A nanobody against flagellar protein FliT

Let us begin with a tyrosine on one of the target's helices, its broad ring flanked by charged side chains. The target is flagellar protein FliT from Nitrospirota, possibly just one domain of it, and the binder is a nanobody. Every structure and binding outcome we meet is computed, and none is measured.

The target: MSLRGGNSQADIVRLTKTAVEAAERGQWDAVARYYDERGALLAAMQTPLQEASDLLKLDEQIRDRVRTAQAVLVSLLGEAAATRQRLHGLQQRLGGQPSTPVTVSMKA

The starting binder: QVQLVESGGGLVQPRGSLRLSCAASGFILDFHTTSWYRQAPGKEREMVSTISASGGSTNYSDSVKGRFTISRDNAKNTVYLHMNSLKPEDTAVYYCNARFGSYLPWGQGTQVTVSS

Predicted complex (target, then binder):
Amino acid sequence: MSLRGGNSQADIVRLTKTAVEAAERGQWDAVARYYDERGALLAAMQTPLQEASDLLKLDEQIRDRVRTAQAVLVSLLGEAAATRQRLHGLQQRLGGQPSTPVTVSMKA
Amino acid sequence: QVQLVESGGGLVQPRGSLRLSCAASGFILDFHTTSWYRQAPGKEREMVSTISASGGSTNYSDSVKGRFTISRDNAKNTVYLHMNSLKPEDTAVYYCNARFGSYLPWGQGTQVTVSS
């Protein structure tokens, strides 16, 4: 809920909390947008920022989720690379056979 | 404690290059719009370049467009200013700031001197 009356402090807090919710849902494009919006408000802000340390704590929660997501991604990419290498190896062994069809010589 | 530390300055000849670093400790720089500023002797501090929190938007003052490039490396928690084609007019102390209101004080900066 946004307060009317041009309170950039309240909007900065709201954007940061909304970014936490987005991070919990893995909505990383939204997290990026919220932080860009927060950056614009901070750049235009004429009053001292209140609750700065609390905002940084929320940022840390998002950082922890980003680090976890990145670690999962690295693991998945490693598995994909290993699978691709195994498939290439199978393809080489199968491709090493003659390109002729299976010989039908059982009648013989 | 939260801080930004500038480094990479030095003495360079005209048309030379330098890379400045802005390293954050105590907070994650990739959630902050980060700007490079400079202050030459007897002049006011002026904005040189800005990179958005997401890194999707960059901006440059007219005096450095085409010569300077701002970038970030979130894995190293660092923002860079790549300076090419340096001129004596670029001589200044360079500062970075993460645009987090007045909570983050200005650092000591890093001196860039371009010889004439």

Numbering runs sequentially along each chain, without an antibody scheme. Our tyrosine is target Y35. Substitutions are always in the binder, and each mutant is compared with its parent, the best design so far.

1. We start with R to K at position 99, in CDR3, where the arginine only grazes target L42 and A43. Following this substitution, the binder is predicted to bind more weakly. The model cannot place it confidently, and such light contacts do not explain the loss.

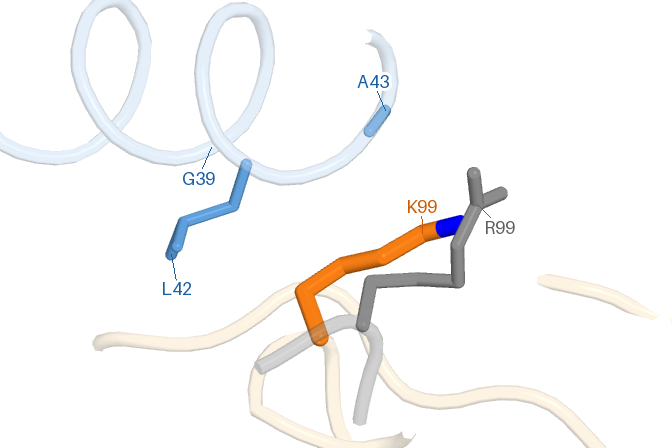
R to K at position 99 beside target G39, L42 and A43, with the old side chain gray, the new one orange and the target blue. In every panel, a dashed line is a polar contact in that particular model; some don't hold up in repeat predictions, and the text doesn't count them.

2. Next come F to L at position 31, H to F at 32 and R to K at 99. In CDR1, F31 nestles among target Y35, D59, I62 and R63, while H32 brushes target R38, L56 and D59. The combination greatly weakens predicted binding. No reliable arrangement emerges, and we cannot apportion blame.

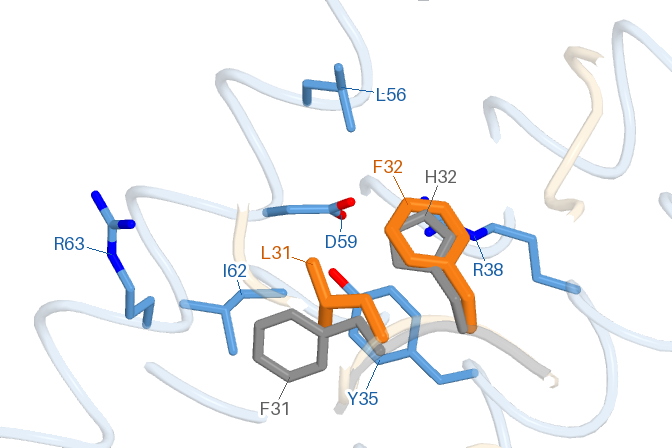
F to L at 31 and H to F at 32, overlaid on the parent's pose, near target Y35, R38, L56 and D59.

3. Now take F to L at position 31 alone, replacing the ring beside target Y35. Scoring this mutant suggests far poorer binding. Its placement is uncertain. Leucine is hydrophobic too, so the site probably needs the size and flat face of phenylalanine.

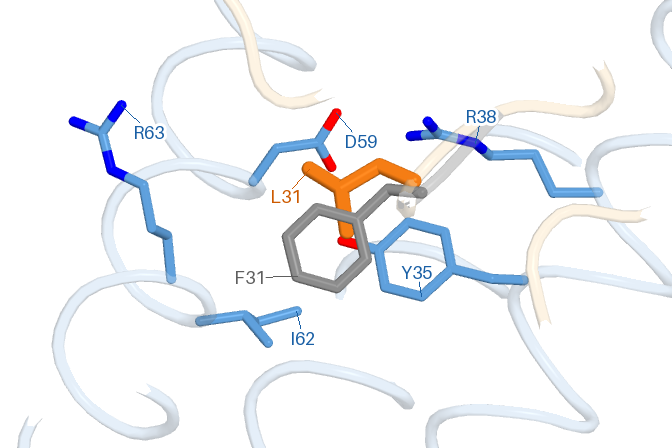
F to L at 31, overlaid on the parent's pose, with target Y35, D59, I62 and R63.

4. This mutant combines F to L at position 31, R to K at 99 and Y to D at 103, where the tyrosine rests against target A52. With these changes, predicted binding is much weaker. The complex is unresolved, and since the leucine alone could account for that, we learn little about the aspartate.

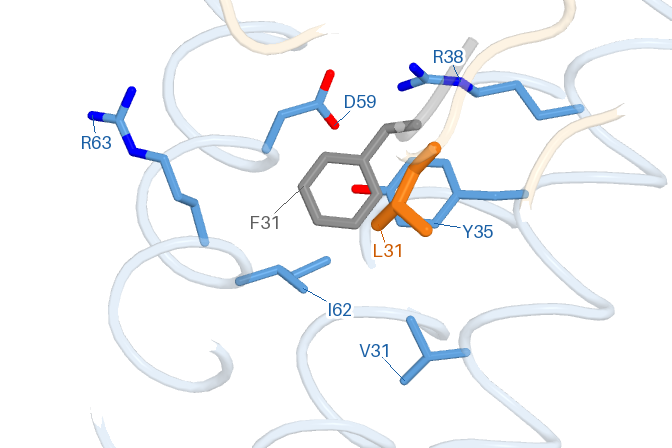
F to L at 31, overlaid on the parent's pose, near target V31, Y35 and I62.

5. In CDR2 we try S to Q at position 54. The serine hydrogen-bonds to target D36 through both backbone and side chain. The substitution sharply weakens modelled binding. No dependable pose remains. Glutamine can also donate hydrogen bonds, but is probably too long for this close pairing.

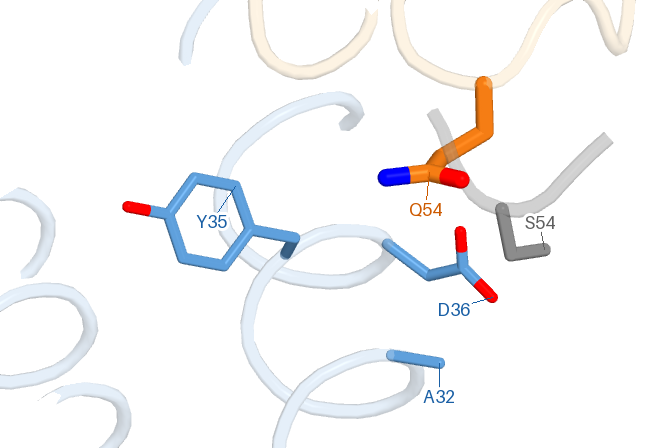
S to Q at 54, with target A32, Y35 and D36.

6. Here we have I to V at position 28, F to I at 31 and Y to M at 103. The old residues touch target R63, the Y35 patch and A52, respectively. Scoring the trio suggests much poorer binding. The model finds no convincing fit. Losing the ring at 31 is a plausible cause, though not isolated here.

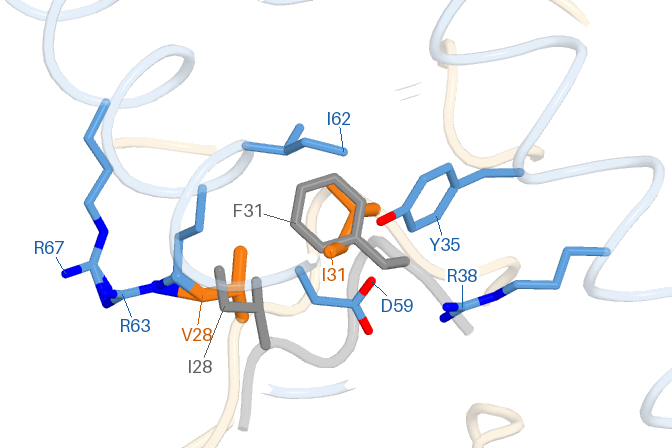
F to I at 31 and I to V at 28, near target Y35, D59, I62 and R63.

7. Consider F to V at position 100, whose ring lies against target L42, L49, A52, L55 and L56. Following this substitution, the binder is expected to bind far more weakly. It has no settled position, and valine is probably too small to cover this hydrophobic surface.

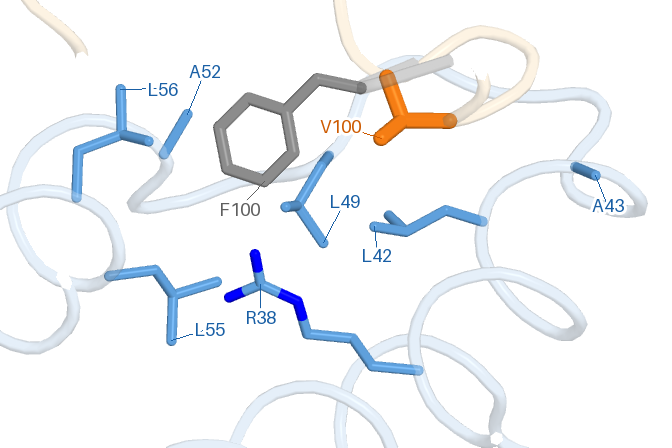
F to V at 100, with target L42, L49, A52, L55 and L56.

8. Now come H to F at position 32, Y to T at 103 and L to D at 104. H32 skims target R38, L56 and D59, Y103 meets target A52, and L104 has no steady partner. Together they greatly improve predicted binding, and this mutant becomes the parent. F32 presses against target R38, L42 and L56, T103 meets target P48, and D104 makes no lasting contact. New backbone hydrogen bonds link binder F31 to target R38, binder G101 to target L42 and binder S102 to target T47, while binder F100 loosens from target L42 and L49. Better hydrophobic filling and a reseated CDR3 may explain the gain, but no single substitution can claim it.

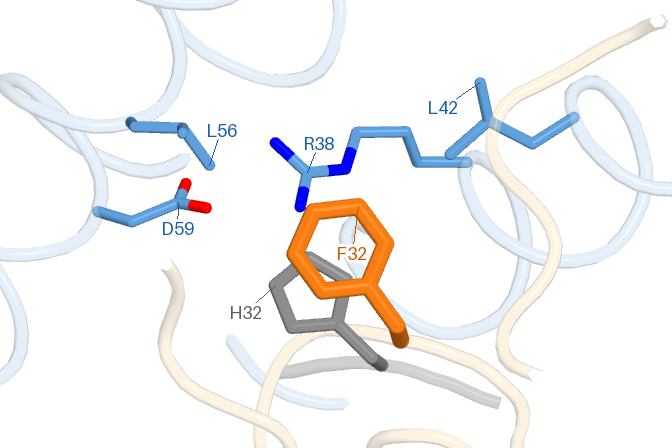
H to F at 32, with target R38, L42, L56 and D59.

9. On this parent we make F to L at position 31, R to K at 99 and T to D at 103. F31 still occupies the Y35 patch, R99 now hydrogen-bonds to the backbone of target A43, and T103 touches target P48. Scoring the set suggests far poorer binding. No trustworthy complex forms, and the leucine is again a suspect.

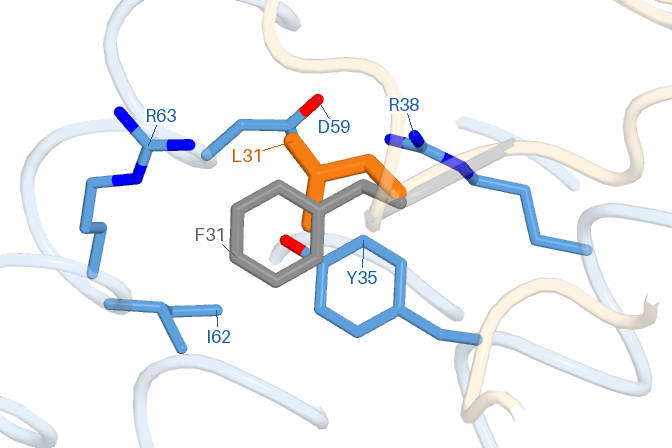
F to L at 31, overlaid on the parent's pose, with target Y35, R38 and I62.

10. Next are I to L at position 28, F to Y at 31 and F to R at 32. I28 lies along target D59, E60 and R63, and the two rings contact the Y35 patch and target R38, L42 and L56. After these changes, modelled binding is far weaker. The pose is undetermined. An arginine near target R38 may be repelled, though either companion could matter too.

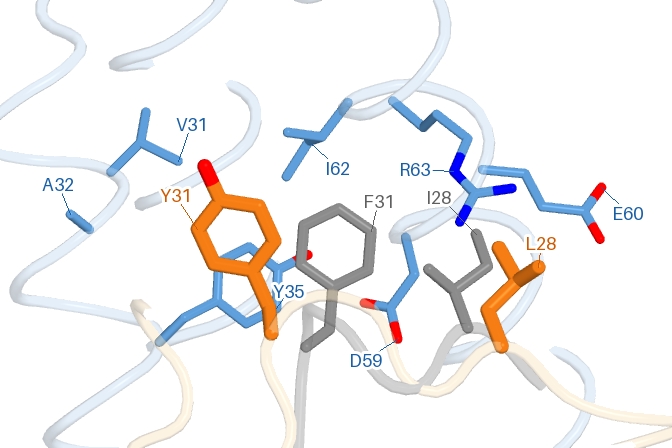
F to Y at 31 and I to L at 28, overlaid on the parent's pose, near target Y35, D59, E60 and R63.

11. This mutant has F to P at position 27, where the ring leans on target L56, again with I to L at 28 and F to Y at 31. The three severely weaken predicted binding. Placement is again unreliable. Proline may distort CDR1, or tyrosine's hydroxyl may fit badly, but we cannot separate these effects.

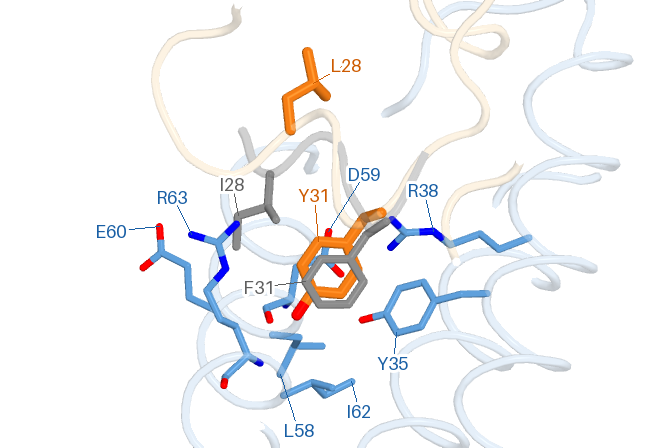
F to Y at 31 and I to L at 28, overlaid on the parent's pose, near target Y35, R38, I62 and R63.

12. We turn to F to K at position 32, R to M at 99 and T to V at 103. The old residues engage target R38, L42 and L56, then A43, then P48. Scoring these suggests much poorer binding. The model offers no firm pose. A positive charge at 32 and a lost hydrogen bond at 99 are both possible causes.

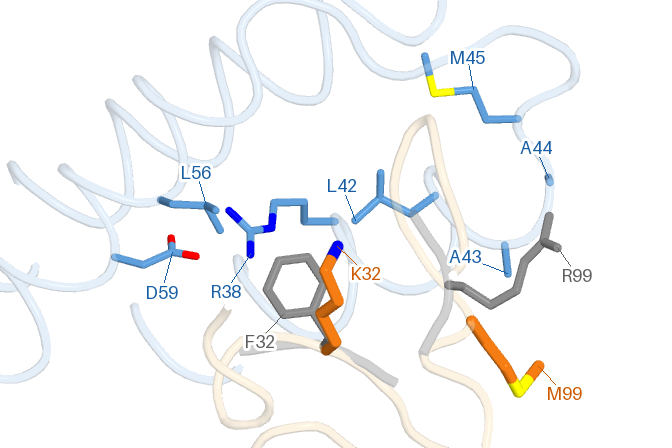
F to K at 32 and R to M at 99, overlaid on the parent's pose, near target R38, L42, A43 and L56.

13. We revisit R to K at position 99 alone, where the arginine touches target A43 and bonds to its backbone. Following this substitution, the binder is predicted to bind more strongly, and we have a new parent. K99 gives up that bond but lies against target L42 and A43. Binder S102 gains contact with target Q46, while binder F100 eases off target L56. The same substitution hurt the starting design, so its benefit probably depends on how CDR3 now sits.

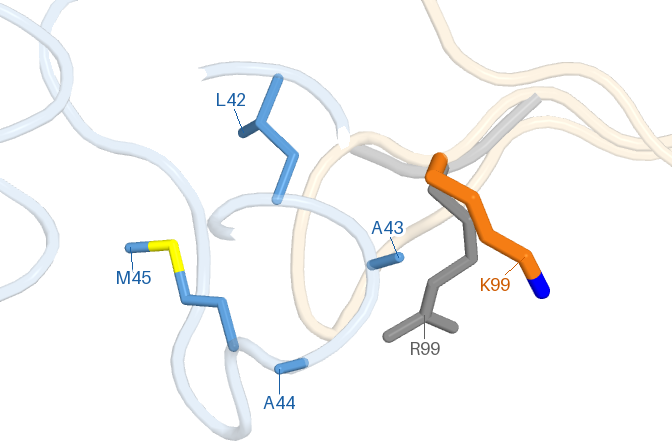
R to K at 99, with target L42, A43, A44 and M45.

14. Here is F to L at position 31 again. The ring contacts target Y35, D59, I62 and R63, and its backbone bonds to target R38. The substitution greatly weakens predicted binding. L31 keeps only Y35 and D59, and three other contacts vanish: binder I28 with target E60, binder F32 with target R38, and binder A53 with target Y35. The ring apparently seats its neighbors as well.

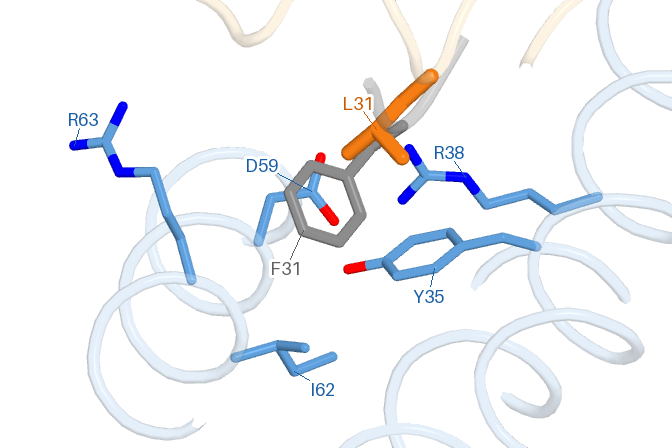
F to L at 31, with target Y35, R38, D59, I62 and R63.

15. Now we make T to N at position 33, S to R at 52 and F to I at 100. All three touch lightly: T33 at target G39 and A40, S52 at target D36, and F100 at target L42, L49 and L56. Scoring this mutant suggests far poorer binding. N33 and I100 make only glancing contacts. R52 forms a salt bridge with target D36, but binder A53 and S54 lose their hydrogen bonds to it. That may be a poor trade, although the other substitutions could contribute.

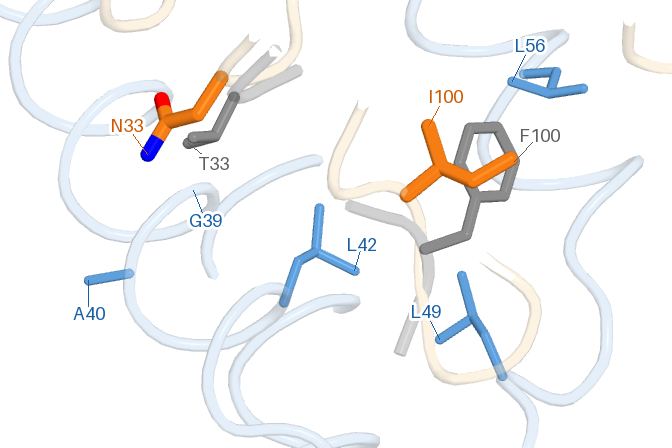
F to I at 100 and T to N at 33, near target G39, A40, L42, L49 and L56.

16. Take F to L at position 100, where the ring only brushes target L42, L49 and L56. With this change, the binder is expected to bind much more weakly. L100 still grazes L42 and L49, but the backbone bonds from binder G101 to target L42 and binder S102 to target T47 disappear. The ring probably helps hold CDR3 in shape.

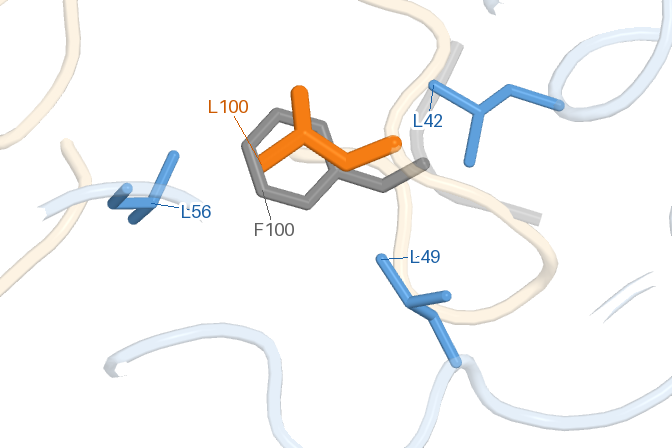
F to L at 100, with target L42, L49 and L56.

The best design is mutant 13, carrying F32, K99, T103 and D104. It is predicted to bind far better than the start, with a moderately confident interface.

Its sequence: QVQLVESGGGLVQPRGSLRLSCAASGFILDFFTTSWYRQAPGKEREMVSTISASGGSTNYSDSVKGRFTISRDNAKNTVYLHMNSLKPEDTAVYYCNAKFGSTDPWGQGTQVTVSS

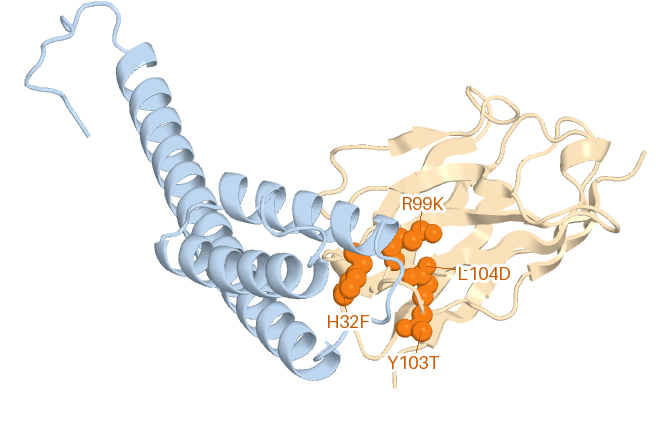
The whole final complex, with the target pale blue, the binder pale orange and side chains that differ from the start as orange spheres.

So what does this target want? The predictions favor phenylalanine at binder position 31 against target Y35, D59, I62 and R63, with hydrophobic neighbors F27, I28 and F32, although those three were never tested singly. They favor small residues facing target D36, particularly serine at 54. In CDR3 they favor phenylalanine at 100, and G101 and S102 placed to bond with the backbone of target L42 and T47. Lysine at 99 is favored only alongside F32, T103 and D104, which succeeded as a group.

The predictions argue against replacing the rings at 31 or 100 with aliphatic side chains, and against lengthening 54 to glutamine. More tentatively, they discourage a positive charge at 32, or a salt bridge to target D36 that costs the hydrogen bonds already there.